# A nanobody against a helical face of a DUF4440 protein

An alanine, offering only a methyl group amid much larger neighbours, sat at the middle of this site. It belonged to a helix of the target, a DUF4440 domain-containing protein from Hyphomicrobiales.

Target sequence: MMSERKDAGAEADALLTLLRMQEEELLAADQRASPEKVTELLADDFIEFARSGGIHDRDQTIAALARERTKHVRKASDFRVSLLGEGVALLTYRSTRQSPLDLEEQHSLRSSVWVRVQGRWRMRFPRARRAVSRWW

Starting nanobody: QVQLQESGGGLVQAGGSLRLSCAASGSTIDDYLMGWYRQAPGKQRELVAHSYEGSLTYYADSVKGRFTISRDNAKNTVYLQMNSLKPEDTAVYYCNAADFSSPPRIEMYWGQGTQVTVSS

All structures and outcomes here were computed by a predictive model rather than measured, and real binding may differ. Residues are numbered sequentially along each chain, without an antibody numbering scheme.

The alanine was target A14. Its helix ran from A10 and E11 through L18 and M21 to E25, with R116 on a strand alongside. Each step made substitutions in the working design, meaning the best nanobody so far.

## The helix from end to end

Step 1 made L33I+L56Y+M108E and came out far behind in the prediction. Binder L33 in CDR1 had rested on target A14, L56 in CDR2 on target E25, and M108 in CDR3 on target A10 and E11. The variant could not be placed reliably. A glutamate beside target E11 might have been repelled, but no single substitution could be blamed.

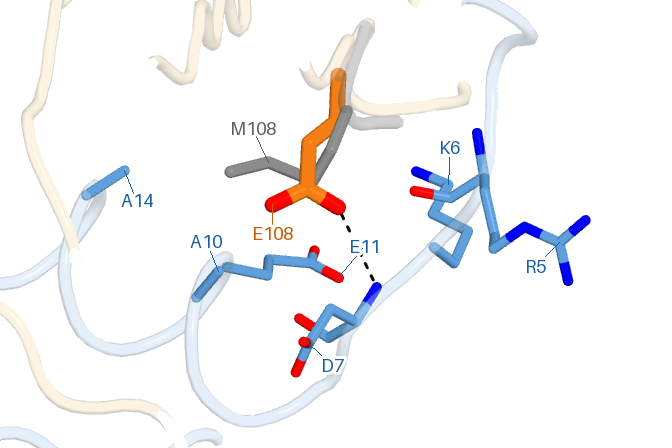
M108E near target D7, A10 and E11, with the old side chain gray, the new one orange and target residues blue. These views use one predicted model apiece and draw its polar contacts as dashes; the discussion ignores those that don't recur across predictions.

With D31E+L33Y in step 2, the modelled interface deteriorated sharply. In CDR1, D31 had only grazed target R120, whereas L33 had covered target A14. No dependable pose emerged, so crowding by the larger tyrosine remained a guess.

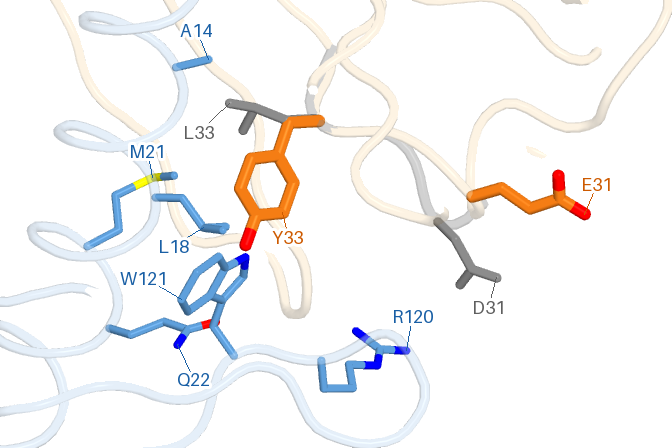
L33Y and D31E laid onto the earlier pose, near target A14, L18 and R120.

Step 3, L56R+P104R, was predicted to strengthen binding. Where the binder's leucine had leaned on target E25, R56 lay against M21 and formed a salt bridge with E24. Arginine plausibly suited this end of the helix, offering a hydrocarbon stem to methionine and a positive tip to the glutamates. In CDR3, position 104 exchanged packing on target E86 for a backbone hydrogen bond to R116. Binder L33 also gained target T17 and binder I106 gained L15, although binder E53 lost its salt bridge to R120. Both substitutions entered the working design, their separate contributions unknown.

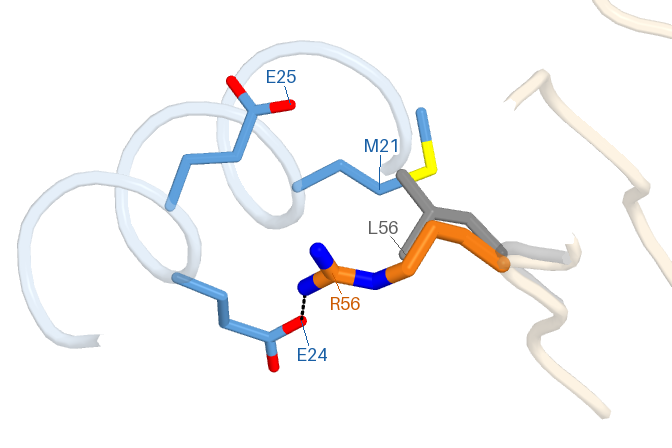
L56R near target M21, E24 and E25, with the old binder laid onto the new pose.

In step 4, Y58G+S102R fell far behind this new working design in the prediction. The CDR2 tyrosine had spread over target T17, R20, M21 and E24, hydrogen-bonding to E24, and glycine left that surface almost untouched. In CDR3, backbone hydrogen bonds to target R116 simply moved from positions 103 and 104 to 100 and 102, so the missing ring seemed the likelier cause.

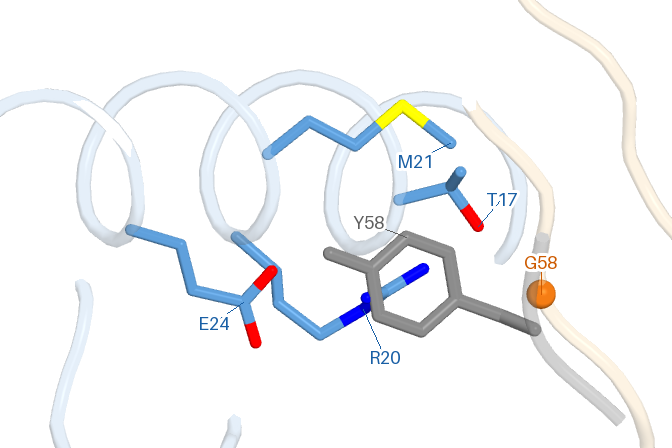
Y58G beside target T17, R20, M21 and E24.

## The central patch and its CDR3 flank

Step 5 combined L33W+S102T+R104E and was predicted to weaken binding greatly. The tryptophan reached target A14, L15 and L18, but the nanobody shifted, and binder L47 and H50 lost their hold on target D13. H50 also lost its hydrogen bond to target T17. Binder T102 made no lasting contact, and E104 gave up the bond to target R116. The bulky ring may have displaced the binder.

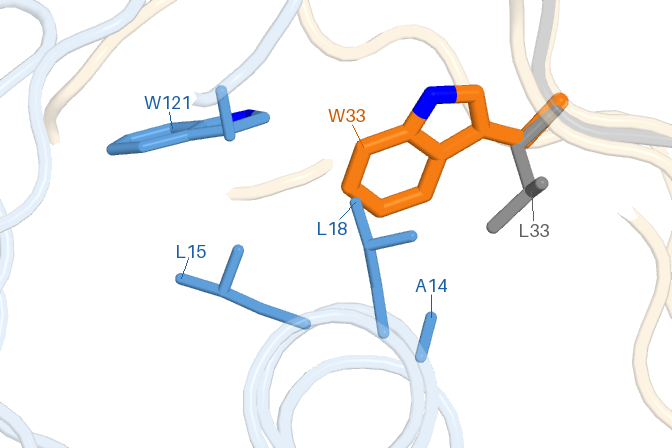
L33W near target A14, L15 and L18, with the old binder laid onto the new pose.

The modelled interface deteriorated under R104Y+M108N in step 6. Binder Y104 rested on target E86 instead of bonding to R116, while binder N108 kept target A10 but lost E11. A short, polar asparagine probably covered the helix less well than methionine.

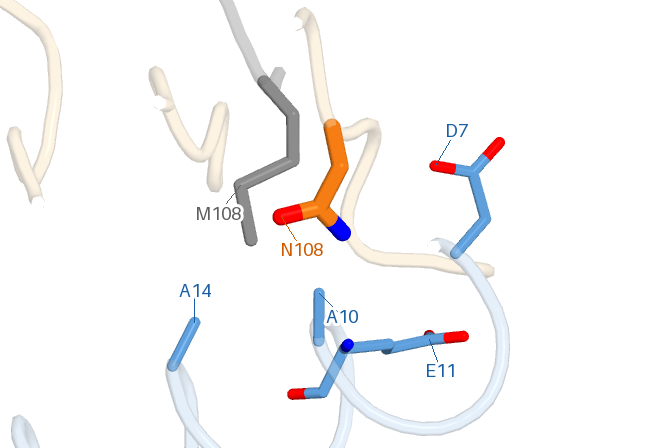
M108N beside target D7, A10 and E11.

Step 7 introduced L33F+R56S+F100Y, which came out far behind in the prediction. F100 in CDR3 had occupied the nonpolar patch of target A14, L15 and L18. The variant added a hydroxyl there, enlarged binder residue 33 and removed the arginine that had paired with target E24. Without a trustworthy pose, these possible costs could not be separated.

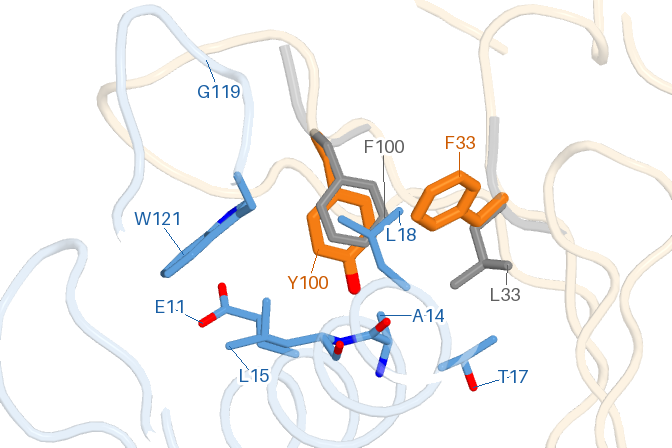
F100Y and L33F laid onto the earlier pose, near target A14, L15, L18 and W121.

For F100L+R104Y+M108Q, step 8, the prediction was weaker binding. Binder L100 retained only target L18, Q108 retained only target A10, and Y104 found no stable partner. The backbone of binder P103 also let go of target R116. Thinner coverage of the helix was a reasonable explanation, though only a partial one.

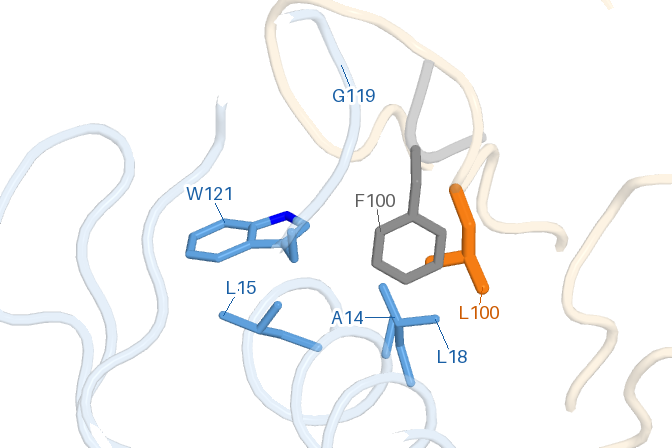
F100L beside target A14, L15 and L18.

Step 9 made L33I+Y52F+F100R, and the modelled interface deteriorated severely. F52 in CDR2 kept the tyrosine's contacts with target L18 and M21 and added T17. However, binder I33 scarcely reached target A14, and R100 traded nonpolar packing for a position near the similarly charged target R120. Repulsion and isoleucine's different branching may both have mattered.

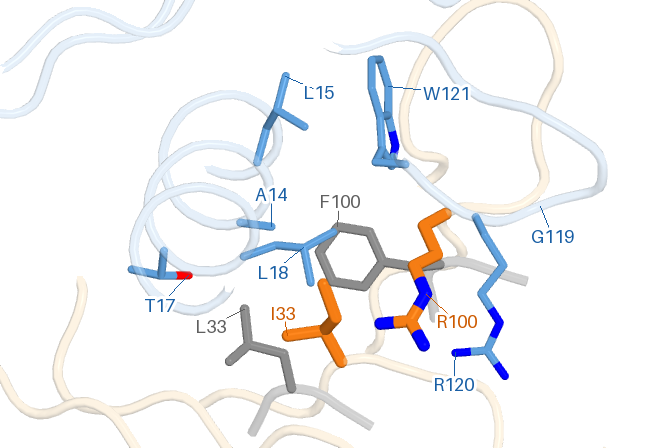
F100R and L33I near target A14, L18, R120 and W121.

L33P+Y52E+R105Y followed in step 10 and finished far behind in the prediction. The model found no convincing arrangement for the complex. Proline could have distorted CDR1, and glutamate put a charge where binder Y52 had covered the nonpolar target residues L18 and M21. R105 in CDR3 had only brushed target E11 and R116.

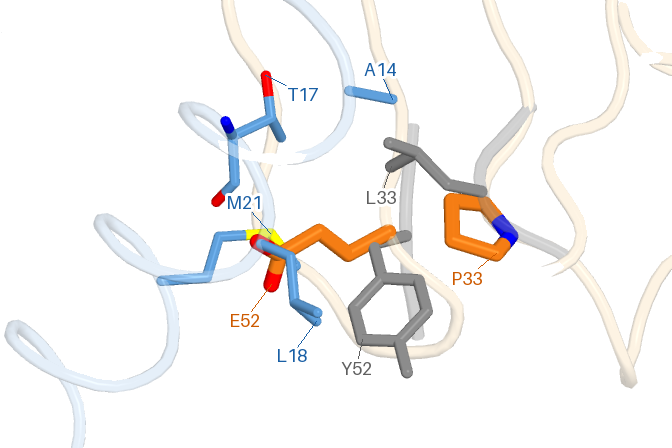
Y52E and L33P laid onto the earlier pose, near target A14, T17, L18 and M21.

## The strand arginine and the helix threonine

Step 11, Y32D+R104Y, was expected to weaken binding. Position 32 in CDR1 had no persistent target contact before or after, and binder Y104 preserved the backbone bond to target R116. Binder I106 slipped off target L15, but otherwise the contacts did little to explain the result.

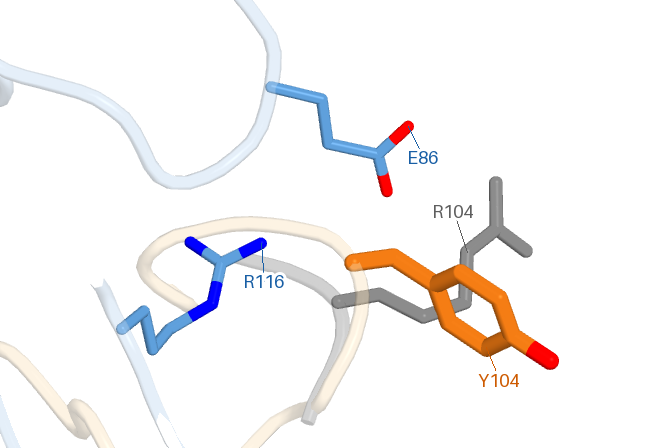
R104Y beside target E86 and R116.

In step 12, H50Y+S101G left the prediction about level. In CDR2, Y50 lay on target A14 and T17, giving up the histidine's packing on D13 and hydrogen bond to T17. Position 101 in CDR3 stayed peripheral. Binder E53 regained its salt bridge to target R120, while binder K64 came close to another positive charge, target R20. Gains and losses may have cancelled, and the working design was unchanged.

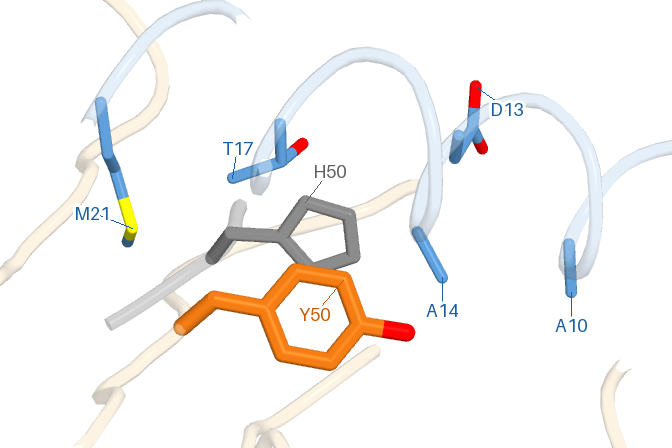
H50Y beside target D13, A14 and T17.

## CDR3 and the acidic start of the helix

Step 13 made E53K+R105K+M108L, and the modelled interface improved. Binder L108 kept methionine's contacts with target A10 and E11 and added D7. The backbones of binder K105 and S102 formed hydrogen bonds to target R116, although binder F100 lost L15. Position 53 in CDR2 had no steady partner in either form. Leucine's fit and the rearranged loop were both plausible contributors, and all three substitutions joined the working design.

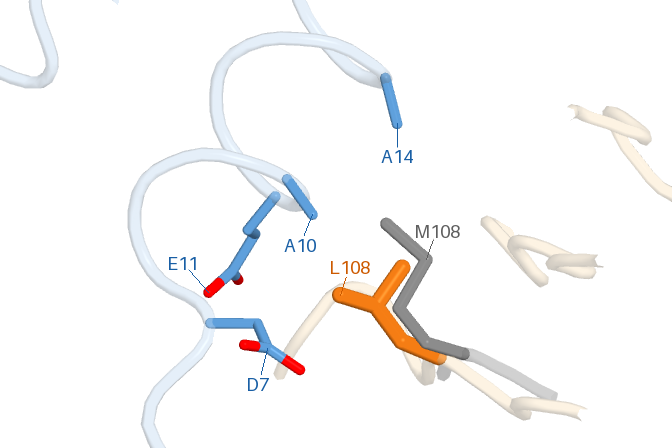
M108L beside target D7, A10 and E11.

R56L+L108Q, in step 14, came out behind in the prediction. In the working design, R56 now paired with target E25, lay against M21 and hydrogen-bonded to the M21 backbone, whereas leucine merely touched E25. Binder Q108 kept only target A10, and framework Y37 lost its hydrogen bond to that residue's backbone. The binder appeared to have loosened at both ends of the helix.

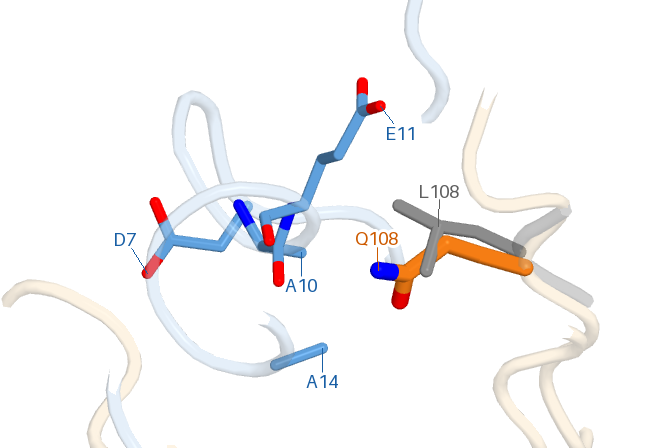
L108Q beside target D7, A10 and E11.

Step 15 brought F100T+K105D+L108Y and was predicted to weaken binding substantially. Binder T100 held target L18 but lost A14, and D105 placed a negative charge near target E11. Binder Y108 made new hydrogen bonds to the backbone of target E4 and E11, yet framework Y37 and W110 lost theirs to target A10 and D7. The tyrosine may have gained its contacts at its neighbours' expense.

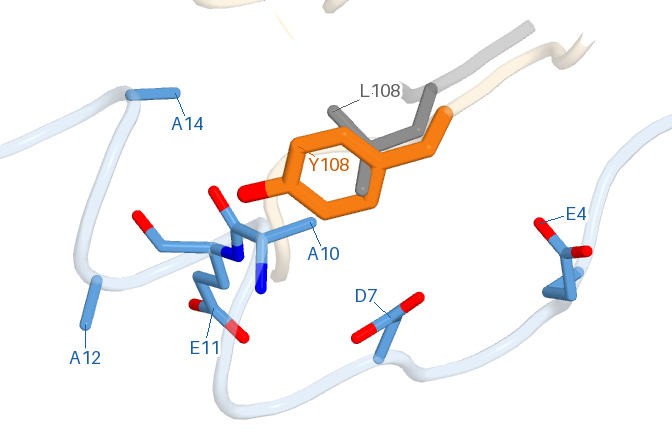
L108Y beside target E4, D7, A10 and E11.

With A98V+R104K+K105V in step 16, the modelled interface held about steady. Within CDR3, V98 settled against target A14, K104 had no regular partner, and V105 packed against target E86 and R116 instead of hydrogen-bonding to R116. The backbone of binder S101 took up such a bond, suggesting that the loop could engage this arginine in several ways. These substitutions were not kept.

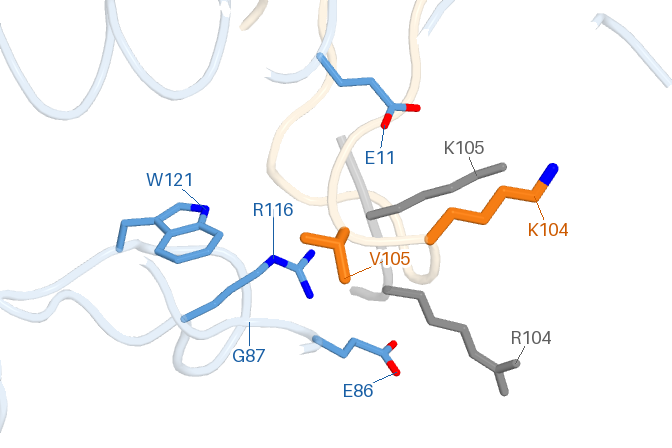
K105V and R104K near target E11, E86 and R116.

Step 17, L33V+Y52N+L108Y, came out far behind in the prediction. Smaller side chains replaced those covering target A14, T17, L18 and M21, while a larger one replaced the leucine over target A10. No reliable pose was obtained, so lost packing and crowding were only conjectures.

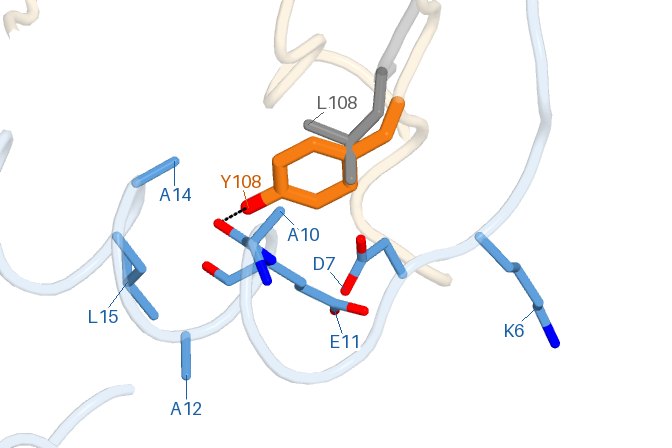
L108Y near target D7, A10 and E11.

## The whole interface

The best design was the one from step 13, carrying E53K+L56R+P104R+R105K+M108L. It came out far ahead of the starting nanobody in the prediction, and its interface was modelled with moderate confidence.

Final nanobody: QVQLQESGGGLVQAGGSLRLSCAASGSTIDDYLMGWYRQAPGKQRELVAHSYKGSRTYYADSVKGRFTISRDNAKNTVYLQMNSLKPEDTAVYYCNAADFSSPRKIELYWGQGTQVTVSS

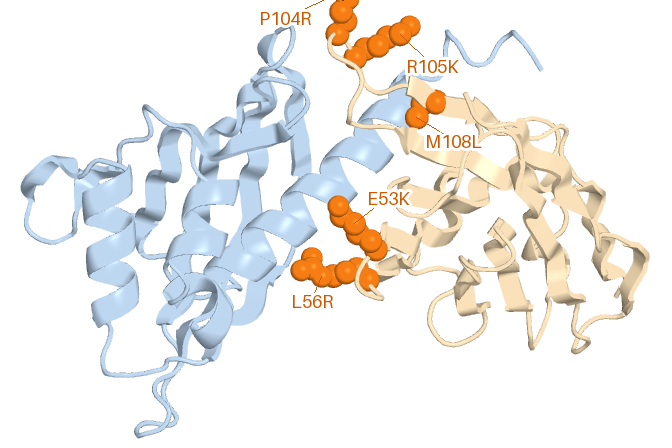
The final complex, with the target pale blue, the binder pale orange and side chains that differ from the start as orange spheres.

The predictions favored close, largely nonpolar coverage of the target helix: binder leucine at 33 over A14 and T17, phenylalanine at 100 over A14 and L18, and aromatic rings at 52 and 58 along the stretch from L18 to M21. Every variant that replaced L33 fell far behind, and every one that replaced F100 also lost ground, although other substitutions always accompanied them.

At the ends of the helix, the predictions favored binder arginine at 56, facing target E24 and E25, and leucine at 108, beside the framework contacts of Y37 and W110. Target R116 was engaged mainly by the CDR3 backbone, with some freedom in the side chains, though variants with tyrosine or glutamate at 104 fell behind. Also disfavored were designs with polar or bulky aromatic residues at 108, glycine at 58, a positive charge at 100 near target R120, or a negative charge near target E11.